A glutamate in a proline-rich loop stood out on the target, a nuclear transport factor 2 family protein from Burkholderiales. The starting design, a 92-residue minibinder, met it with both side chains and backbone.

Target sequence: MPPDRIVERNARRVPPSASTRGVAMSDTCEALVRRHWHEANRSAWDSFAALLSPGLVYEVPQTRERIRGSAGYVDLFRTWPGPWRAEVVNVIAQAGKAVTVIDFVTATERMTGITFFEIEAGKIARVTDFWPEPYEPPARFSKYIERYAPLPTDAS

Starting binder: MSERYRARIRVFLVDAEGRQLSPGVYRLLDRPIRTADEALAAAEEVVRDNADTFAIYAIGRDVLAAAEVLVDRPDGPELITVDPFPADFLRR

Predicted complex (target, then binder):
């Protein structure tokens, strides 16, 4: 989840059968983390929780925040002020590990989240979260830098 | 548990239109914050204490500072927003 800047705005499976056993492990990890964001977007907290190891550890190095236990992780999402949604921009997965890049989109903000997942026994066991903040850059000396248009928020 | 009664502050630079000009500096405050004036005083302290960090983002332009203070309340978190305030001493 984004750092506490957004909290204020309200103002918080079975493995495949033998015939499909050849599916790449990265595809399975990718599916799991895509499912993680899918269930979060639906506020389907039971289905969300089912993806998680009970001993899950969540960390945000930028703020030095930690949650121990899947229940707390779910609570972080369930209590996050909305409305919000996570758009998955990219997924990179290999056996036991995945990274997602999302856009976290509200009526007023579009924020990038970069989330590292460690997967054990088909469950998300460790999550490390990074939330780079957008800002208007100072003057740059490089002539090669150009700026592209921002994507919209969910404002109507 | 004691951290639930504390405030957290995020301080950042803005331009005159309110656009964010720097990443935030985050700090845990060791005291409750109840009013806008208390939030402002905390924000000013963070700007002064982190002036070298902020100055990188003030190069070549006029800046203000702003802040958001998140206070844990029994009914859930409460935000106190600090309106933009002078930070022109940061300009290089």
């Amino acid at each position: 989840m984004p750092p506490d800047r957004i909290v204020e705005r309200n103002a918080r499976r079975v493995p495949p059968s033998a015939s499909t056993r050849g599916v790449a492990m990265s595809d399975t990890c990718e599916a799991l983390v895509r499912r993680h964001w899918h269930e979060a977007n639906r506020s389907a907290w039971d289905s969300f929780a089912a993806l998680l190891s009970p001993g899950l550890v969540y960390e945000v190095p930028q703020t030095r925040e930690r949650i121990r236990g899947s229940a707390g992780y779910v609570d972080l999402f369930r209590t996050w002020p909305g409305p919000w949604r996570a758009e998955v921009v990219n997924v990179i997965a290999q056996a036991g590990k995945a990274v997602t890049v999302i856009d976290f989109v509200t009526a007023t903000e579009r924020m990038t989240g970069i989330t590292f997942f460690e997967i054990e026994a088909g469950k998300i066991a460790r999550v490390t979260d990074f939330w780079p903040e957008p800002y208007e850059p100072p003057a740059r000396f490089s002539k090669y830098i150009e700026r592209y248009a921002p994507l919209p928020t969910d404002a109507s | 548990m004691s951290e639930r009664y504390r405030a957290r502050i995020r301080v950042f630079l803005v331009d005159a239109e309110g656009r964010q000009l720097s990443p935030g500096v985050y700090r845990l405050l060791d005291r409750p914050i109840r009013t806008a004036d208390e939030a402002l005083a905390a924000a000013e302290e963070v700007v002064r204490d982190n002036a070298d960090t902020f100055a990188i983002y003030a190069i070549g332009r006029d800046v203000l500072a702003a802040a958001e203070v998140l206070v844990d309340r029994p009914d859930g978190p409460e935000l106190i927003t600090v309106d933009p305030f002078p930070a022109d001493f940061l300009r290089r």

That glutamate was the target's Glu133. Nothing was measured in a lab: every structure and outcome here was computed. Each step altered the reference, the best design up to that point.

## Step 1: positions 57 and 68

The binder's helical tyrosine 57, resting on the target's Tyr135, went to arginine, and glutamate 68, salt-bridged to the target's Arg5, to aspartate. The pair produced weaker predicted binding. No reliable pose emerged; losing the ring or shortening the acid could have been responsible.

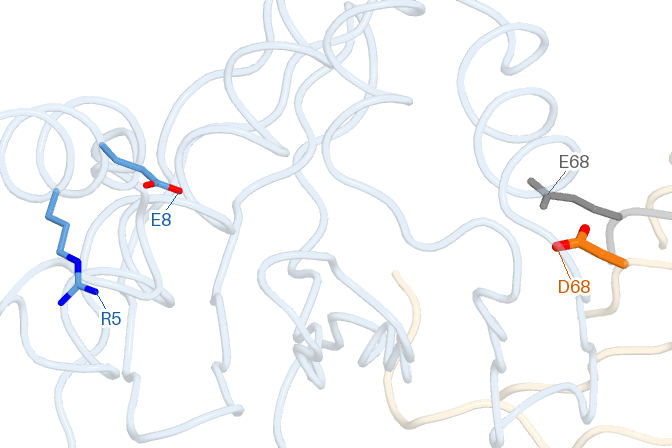
Glutamate 68 to aspartate, with the old side chain gray, the new one orange and the target's Arg5 and Glu8 blue. In every panel, a dashed line is a polar contact in that particular model; only those that persist from model to model count as bonds in the text.

## Step 2: positions 21 and 26

Leucine 21, against the target's Glu136, became lysine. Strand residue tyrosine 26, which touched the target's Pro3 and hydrogen-bonded to Glu133, became isoleucine. Judged against the reference, these conferred diminished predicted binding. Placement was uncertain, but isoleucine could not have supplied that hydrogen bond.

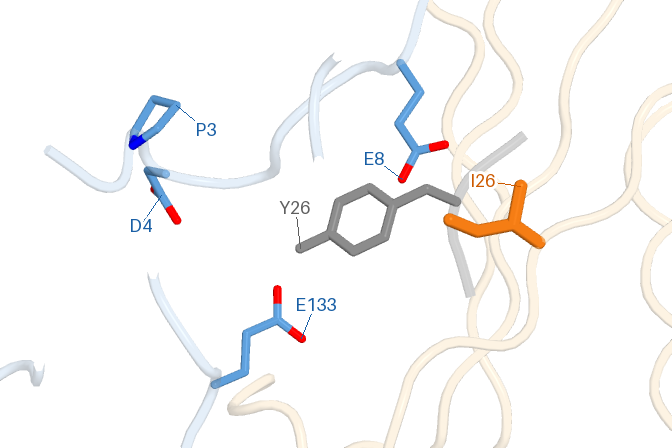
Tyrosine 26 to isoleucine, with the target's Pro3, Asp4, Glu8 and Glu133.

## Step 3: positions 10 and 22

Arginine 10, a strand residue salt-bridged to the target's Glu133, became histidine, and serine 22, grazing Glu133 and Tyr135, became arginine. The computed outcome was a loss, without a dependable pose. Histidine, shorter and mostly neutral, may have given up the charge pairing.

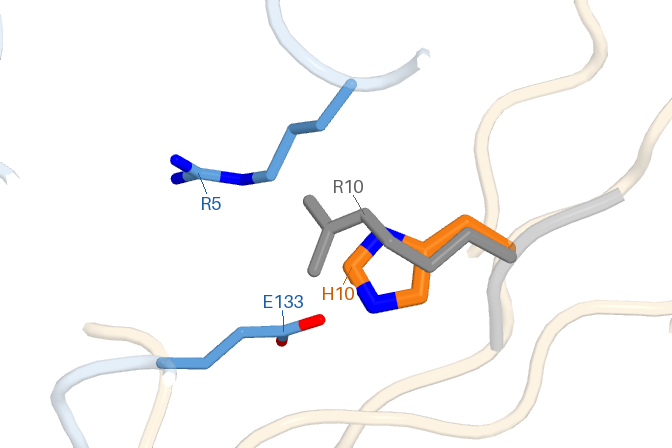
Arginine 10 to histidine, overlaid on the earlier pose, with the target's Arg5 and Glu133.

## Step 4: positions 23 and 61

Proline 23, lying on the target's Tyr135, became lysine. Arginine 61, which hydrogen-bonded to the backbone of the target's Glu136 and Pro137 and leaned on Pro138, became asparagine. The binder was now predicted to bind less readily. Its position was unresolved; either proline's rigidity or arginine's reach may have been missed.

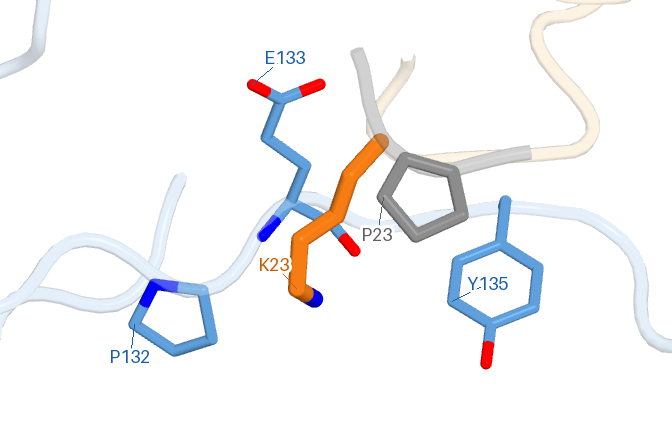
Proline 23 to lysine, overlaid on the earlier pose, with the target's Pro132, Glu133 and Tyr135.

## Step 5: positions 21 and 22

In one binder loop, leucine 21, against the target's Glu136, became asparagine, and the lightly touching serine 22 became phenylalanine. Bearing both, the binder was expected to bind less strongly. No trustworthy pose showed whether lost packing or added bulk was the cause.

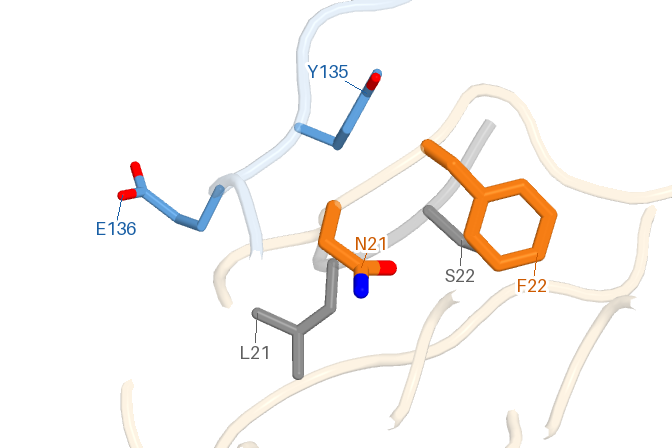
Serine 22 to phenylalanine and leucine 21 to asparagine, overlaid on the earlier pose, with the target's Tyr135 and Glu136.

## Step 6: positions 21 and 61

Leucine 21 to asparagine was paired with arginine 61 to methionine, both at the target's Glu136. Predicted engagement was impaired, and the pose doubtful. Methionine has length but cannot donate side-chain hydrogen bonds, a possible contribution.

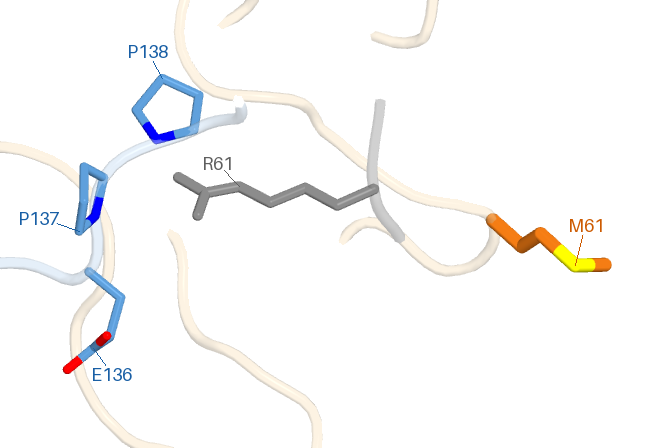
Arginine 61 to methionine, overlaid on the earlier pose, with the target's Glu136, Pro137 and Pro138.

## Step 7: positions 61 and 79

Arginine 61, bonded to the target's backbone, became phenylalanine, and leucine 79, a strand residue without stable target contact, became isoleucine. Together they produced weaker modelled binding and no credible pose. The missing arginine was the likelier cause, though it was not isolated.

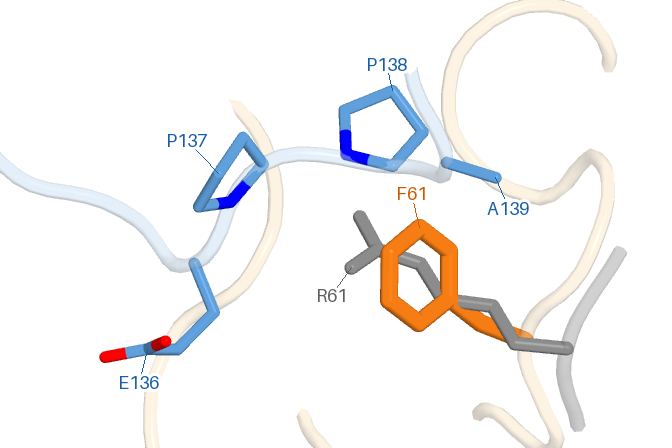
Arginine 61 to phenylalanine, overlaid on the earlier pose, with the target's Glu136, Pro137, Pro138 and Ala139.

## Step 8: position 26

Tyrosine 26 to phenylalanine removed only the hydroxyl from a residue hydrogen-bonded to the target's Glu133. Against the reference, this conferred diminished predicted binding. Placement was again uncertain, suggesting that the starting pose relied on the hydroxyl, which isoleucine also lacked.

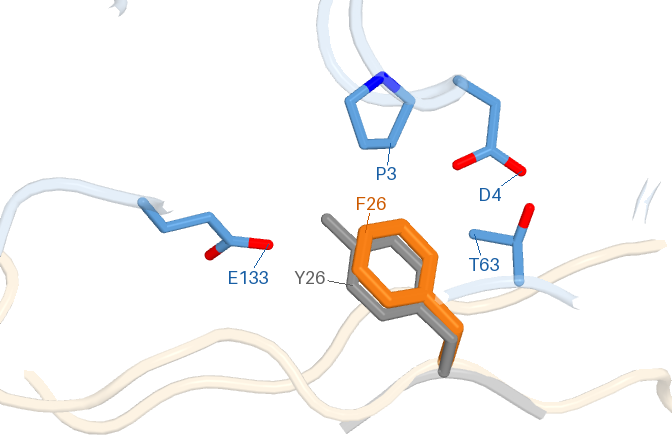
Tyrosine 26 to phenylalanine, overlaid on the earlier pose, with the target's Pro3, Asp4, Thr63 and Glu133.

## Step 9: position 28

Leucine 28, on the same strand and without lasting target contact, became phenylalanine. The predicted outcome was a gain, and this became the reference. The ring settled against the target's Thr63 and Arg64, probably covering surface that leucine could not. Meanwhile the binder's Tyr26 and Leu70 stopped packing against the target's Glu133 and Val7, respectively.

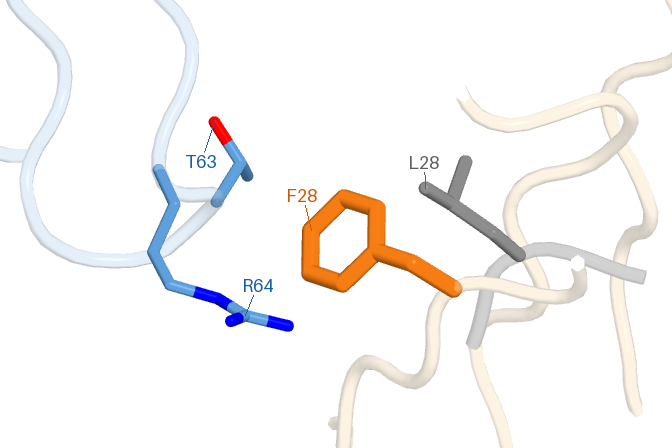
Leucine 28 to phenylalanine, with the target's Thr63 and Arg64.

## Step 10: position 56

Isoleucine 56, a helix residue brushing the target's Pro138, became leucine. The binder was predicted to bind about as before, so the reference stayed. Leucine made equally faint contact, as might be expected of a similar side chain at the rim.

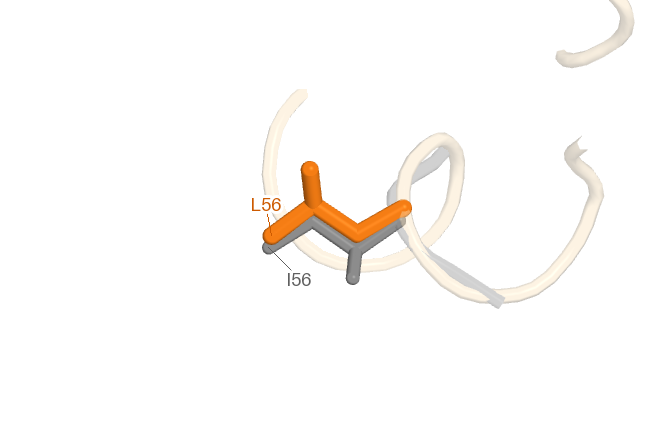
Isoleucine 56 to leucine, with the old binder overlaid on the new pose and no target residue near enough to draw.

## Step 11: positions 56 and 72

Isoleucine 56 to leucine, near the target's Pro138, was joined by aspartate 72 to leucine, on a strand with no steady target contact. This binder was computed to bind less strongly. Position 72 stayed clear, and the binder's Leu21 gained packing on the target's Glu136. Step 10 pointed to position 72 as the cause, but the contacts did not explain why.

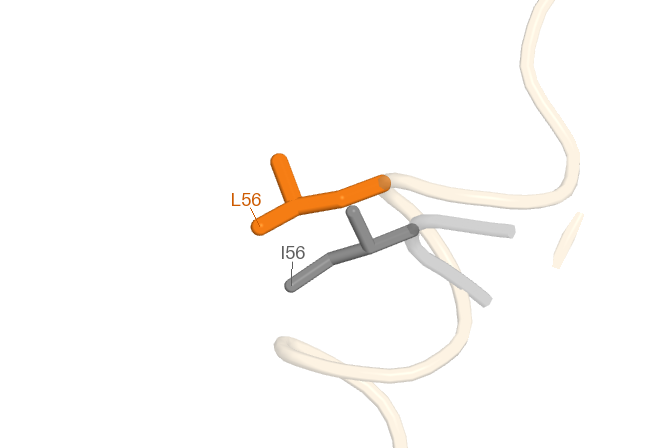
Isoleucine 56 to leucine, with no target residue near enough to draw.

## Step 12: positions 19 and 28

Arginine 19, then without stable target contact, became glutamine, and phenylalanine 28, on the target's Thr63 and Arg64, became proline. Predicted engagement was severely impaired, with no reliable pose. Proline removed the aromatic ring and may also have distorted the strand.

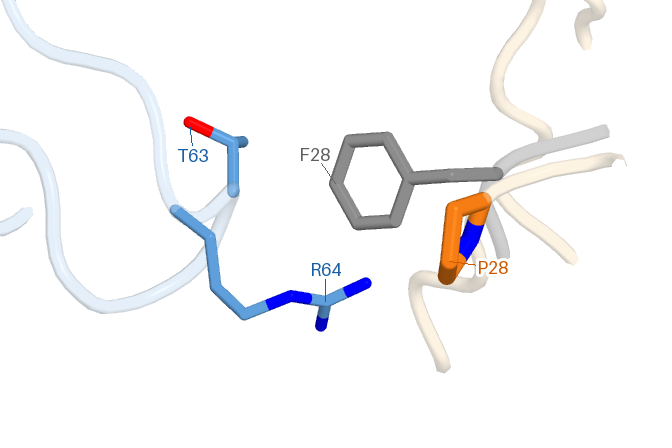
Phenylalanine 28 to proline, with the target's Thr63 and Arg64.

## Step 13: position 28

Phenylalanine 28, covering the target's Thr63 and Arg64, became asparagine. This alone produced far weaker predicted binding. The binder could not be placed with confidence; a small polar amide presumably could not replace the broad nonpolar face.

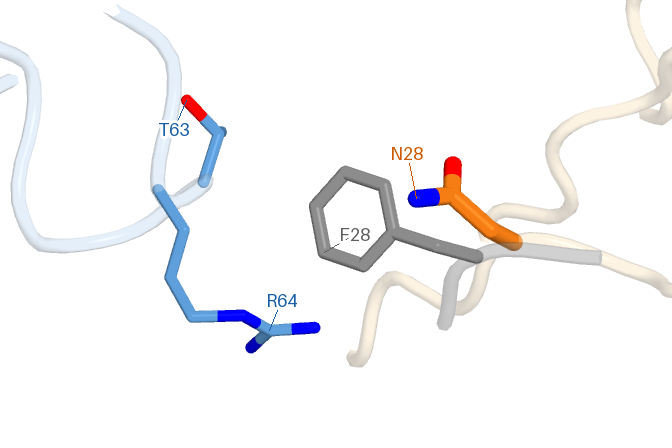
Phenylalanine 28 to asparagine, with the target's Thr63 and Arg64.

## Step 14: positions 3 and 59

Two loop residues changed: glutamate 3, without steady target contact, to aspartate, and isoleucine 59, skimming the target's Pro138, to glycine. They conferred improved predicted binding, and both were carried forward. Contacts at these positions stayed as they were, leaving the gain unexplained and neither change individually credited.

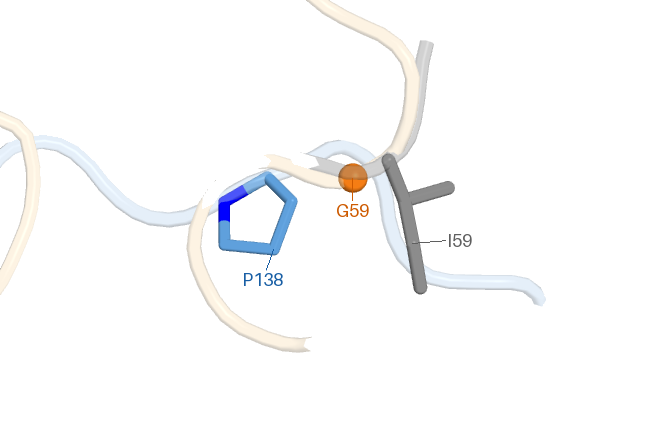
Isoleucine 59 to glycine, with the old binder overlaid on the new pose, beside the target's Pro138.

## Step 15: positions 12 and 25

Phenylalanine 12 became arginine and valine 25 became isoleucine, both on strands and neither in steady touch with the target. The computed outcome was a gain, giving a new reference.

Neither new residue made lasting contact either. However, the binder's Asp3 gained a backbone hydrogen bond with the target's Arg64 and a salt bridge with Arg66, and the binder's Tyr5 bonded to the backbone of Thr63. Tyr26 lost its hydrogen bond to the target's Glu133. The pair probably acted indirectly, by adjusting how the binder sat.

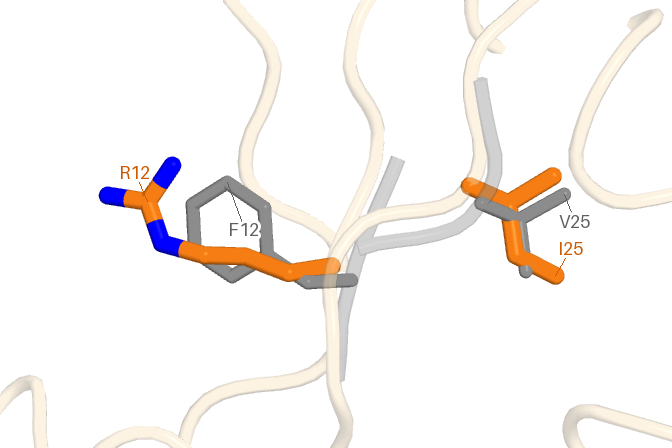
Phenylalanine 12 to arginine and valine 25 to isoleucine, with no target residue near enough to draw.

## Step 16: position 59

Glycine 59, just brushing the target's Pro138, became phenylalanine. The binder was now predicted to bind far less readily, with no dependable pose. Since isoleucine had been accommodated earlier, the larger, rigid ring may have exceeded the available room.

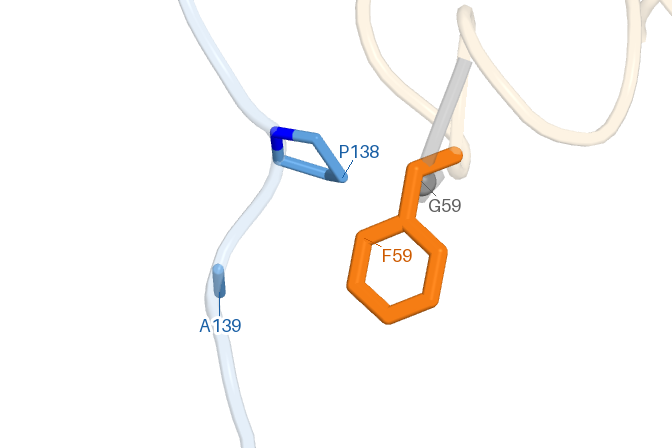
Glycine 59 to phenylalanine, with the target's Pro138 and Ala139.

## Step 17: positions 24 and 61

Glycine 24, whose backbone hydrogen-bonded to the target's Glu133, became glutamate, and arginine 61, holding the target's Glu136 to Pro138, became alanine. The binder was expected to bind much less strongly. No pose was reliable, but an acid beside Glu133 and the loss of arginine's bonds were both plausible causes.

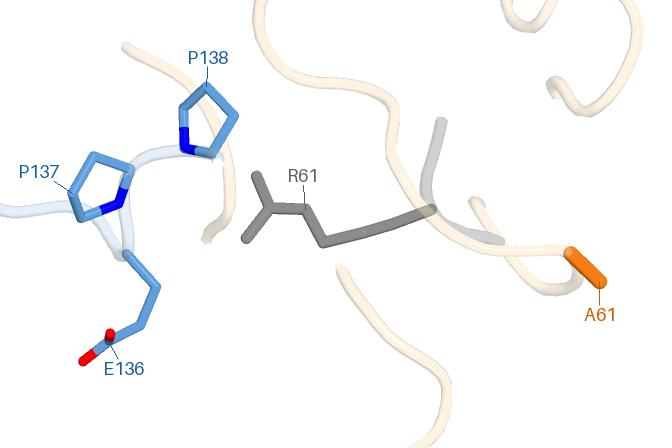
Arginine 61 to alanine, overlaid on the earlier pose, with the target's Glu136, Pro137 and Pro138.

## Step 18: position 28

Phenylalanine 28, against the target's Thr63 and Arg64, became tyrosine. Predicted engagement was greatly impaired. The ring still packed and added a hydrogen bond to the Thr63 backbone, and the binder's Tyr26 regained its bond to Glu133. Yet Asp3 and Tyr5 lost the interactions acquired in step 15, suggesting that accommodating the hydroxyl displaced more valuable contacts.

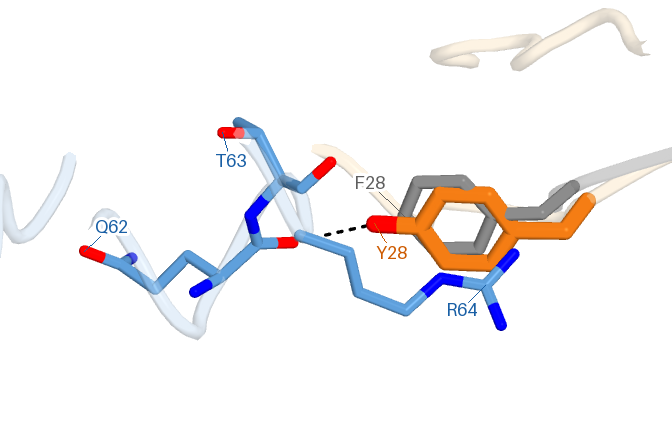
Phenylalanine 28 to tyrosine, with the target's Gln62, Thr63 and Arg64.

## What the predictions favored

The best design came from step 15 and carried Asp3, Arg12, Ile25, Phe28 and Gly59. Its interface was modelled with confidence, and its predicted binding far exceeded that of the start.

Final binder: MSDRYRARIRVRLVDAEGRQLSPGIYRFLDRPIRTADEALAAAEEVVRDNADTFAIYAGGRDVLAAAEVLVDRPDGPELITVDPFPADFLRR

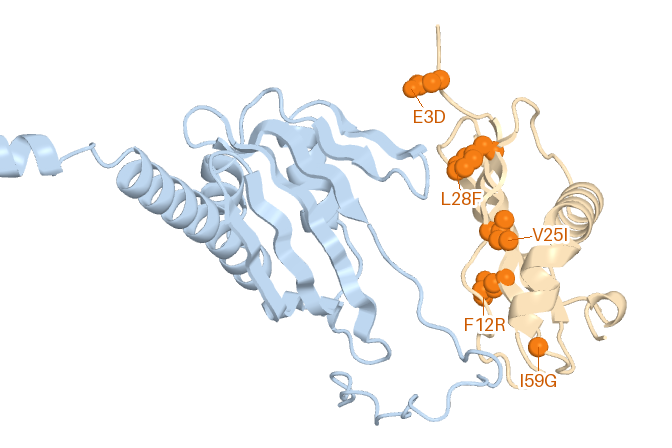
The final complex, with the target pale blue, the binder pale orange and side chains differing from the start as orange spheres.

The predictions favored a binder spanning two patches. At the target's Thr63 to Arg66, they preferred a plain aromatic ring at binder position 28, flanked by Tyr5 and Tyr26. Complementary charges completed this patch: the binder's Asp3 faced Arg66, and its Arg8 faced Glu65.

At the target's Glu133 to Pro138, they favored positive charge and hydrogen-bond donors. The binder's Arg10, Gln20 and Gly24 backbone met Glu133, its Pro23 and Tyr57 rested on Tyr135, and its Gln20 and Arg61 held the loop's backbone. Every replacement of Arg61 fared worse, although always alongside another change.

The predictions argued against proline, asparagine or tyrosine at binder position 28, a bulky ring at 59 and, at least in the starting pose, removal of the Tyr26 hydroxyl. They also cautioned against adding a hydrogen bond at the cost of the contacts around it.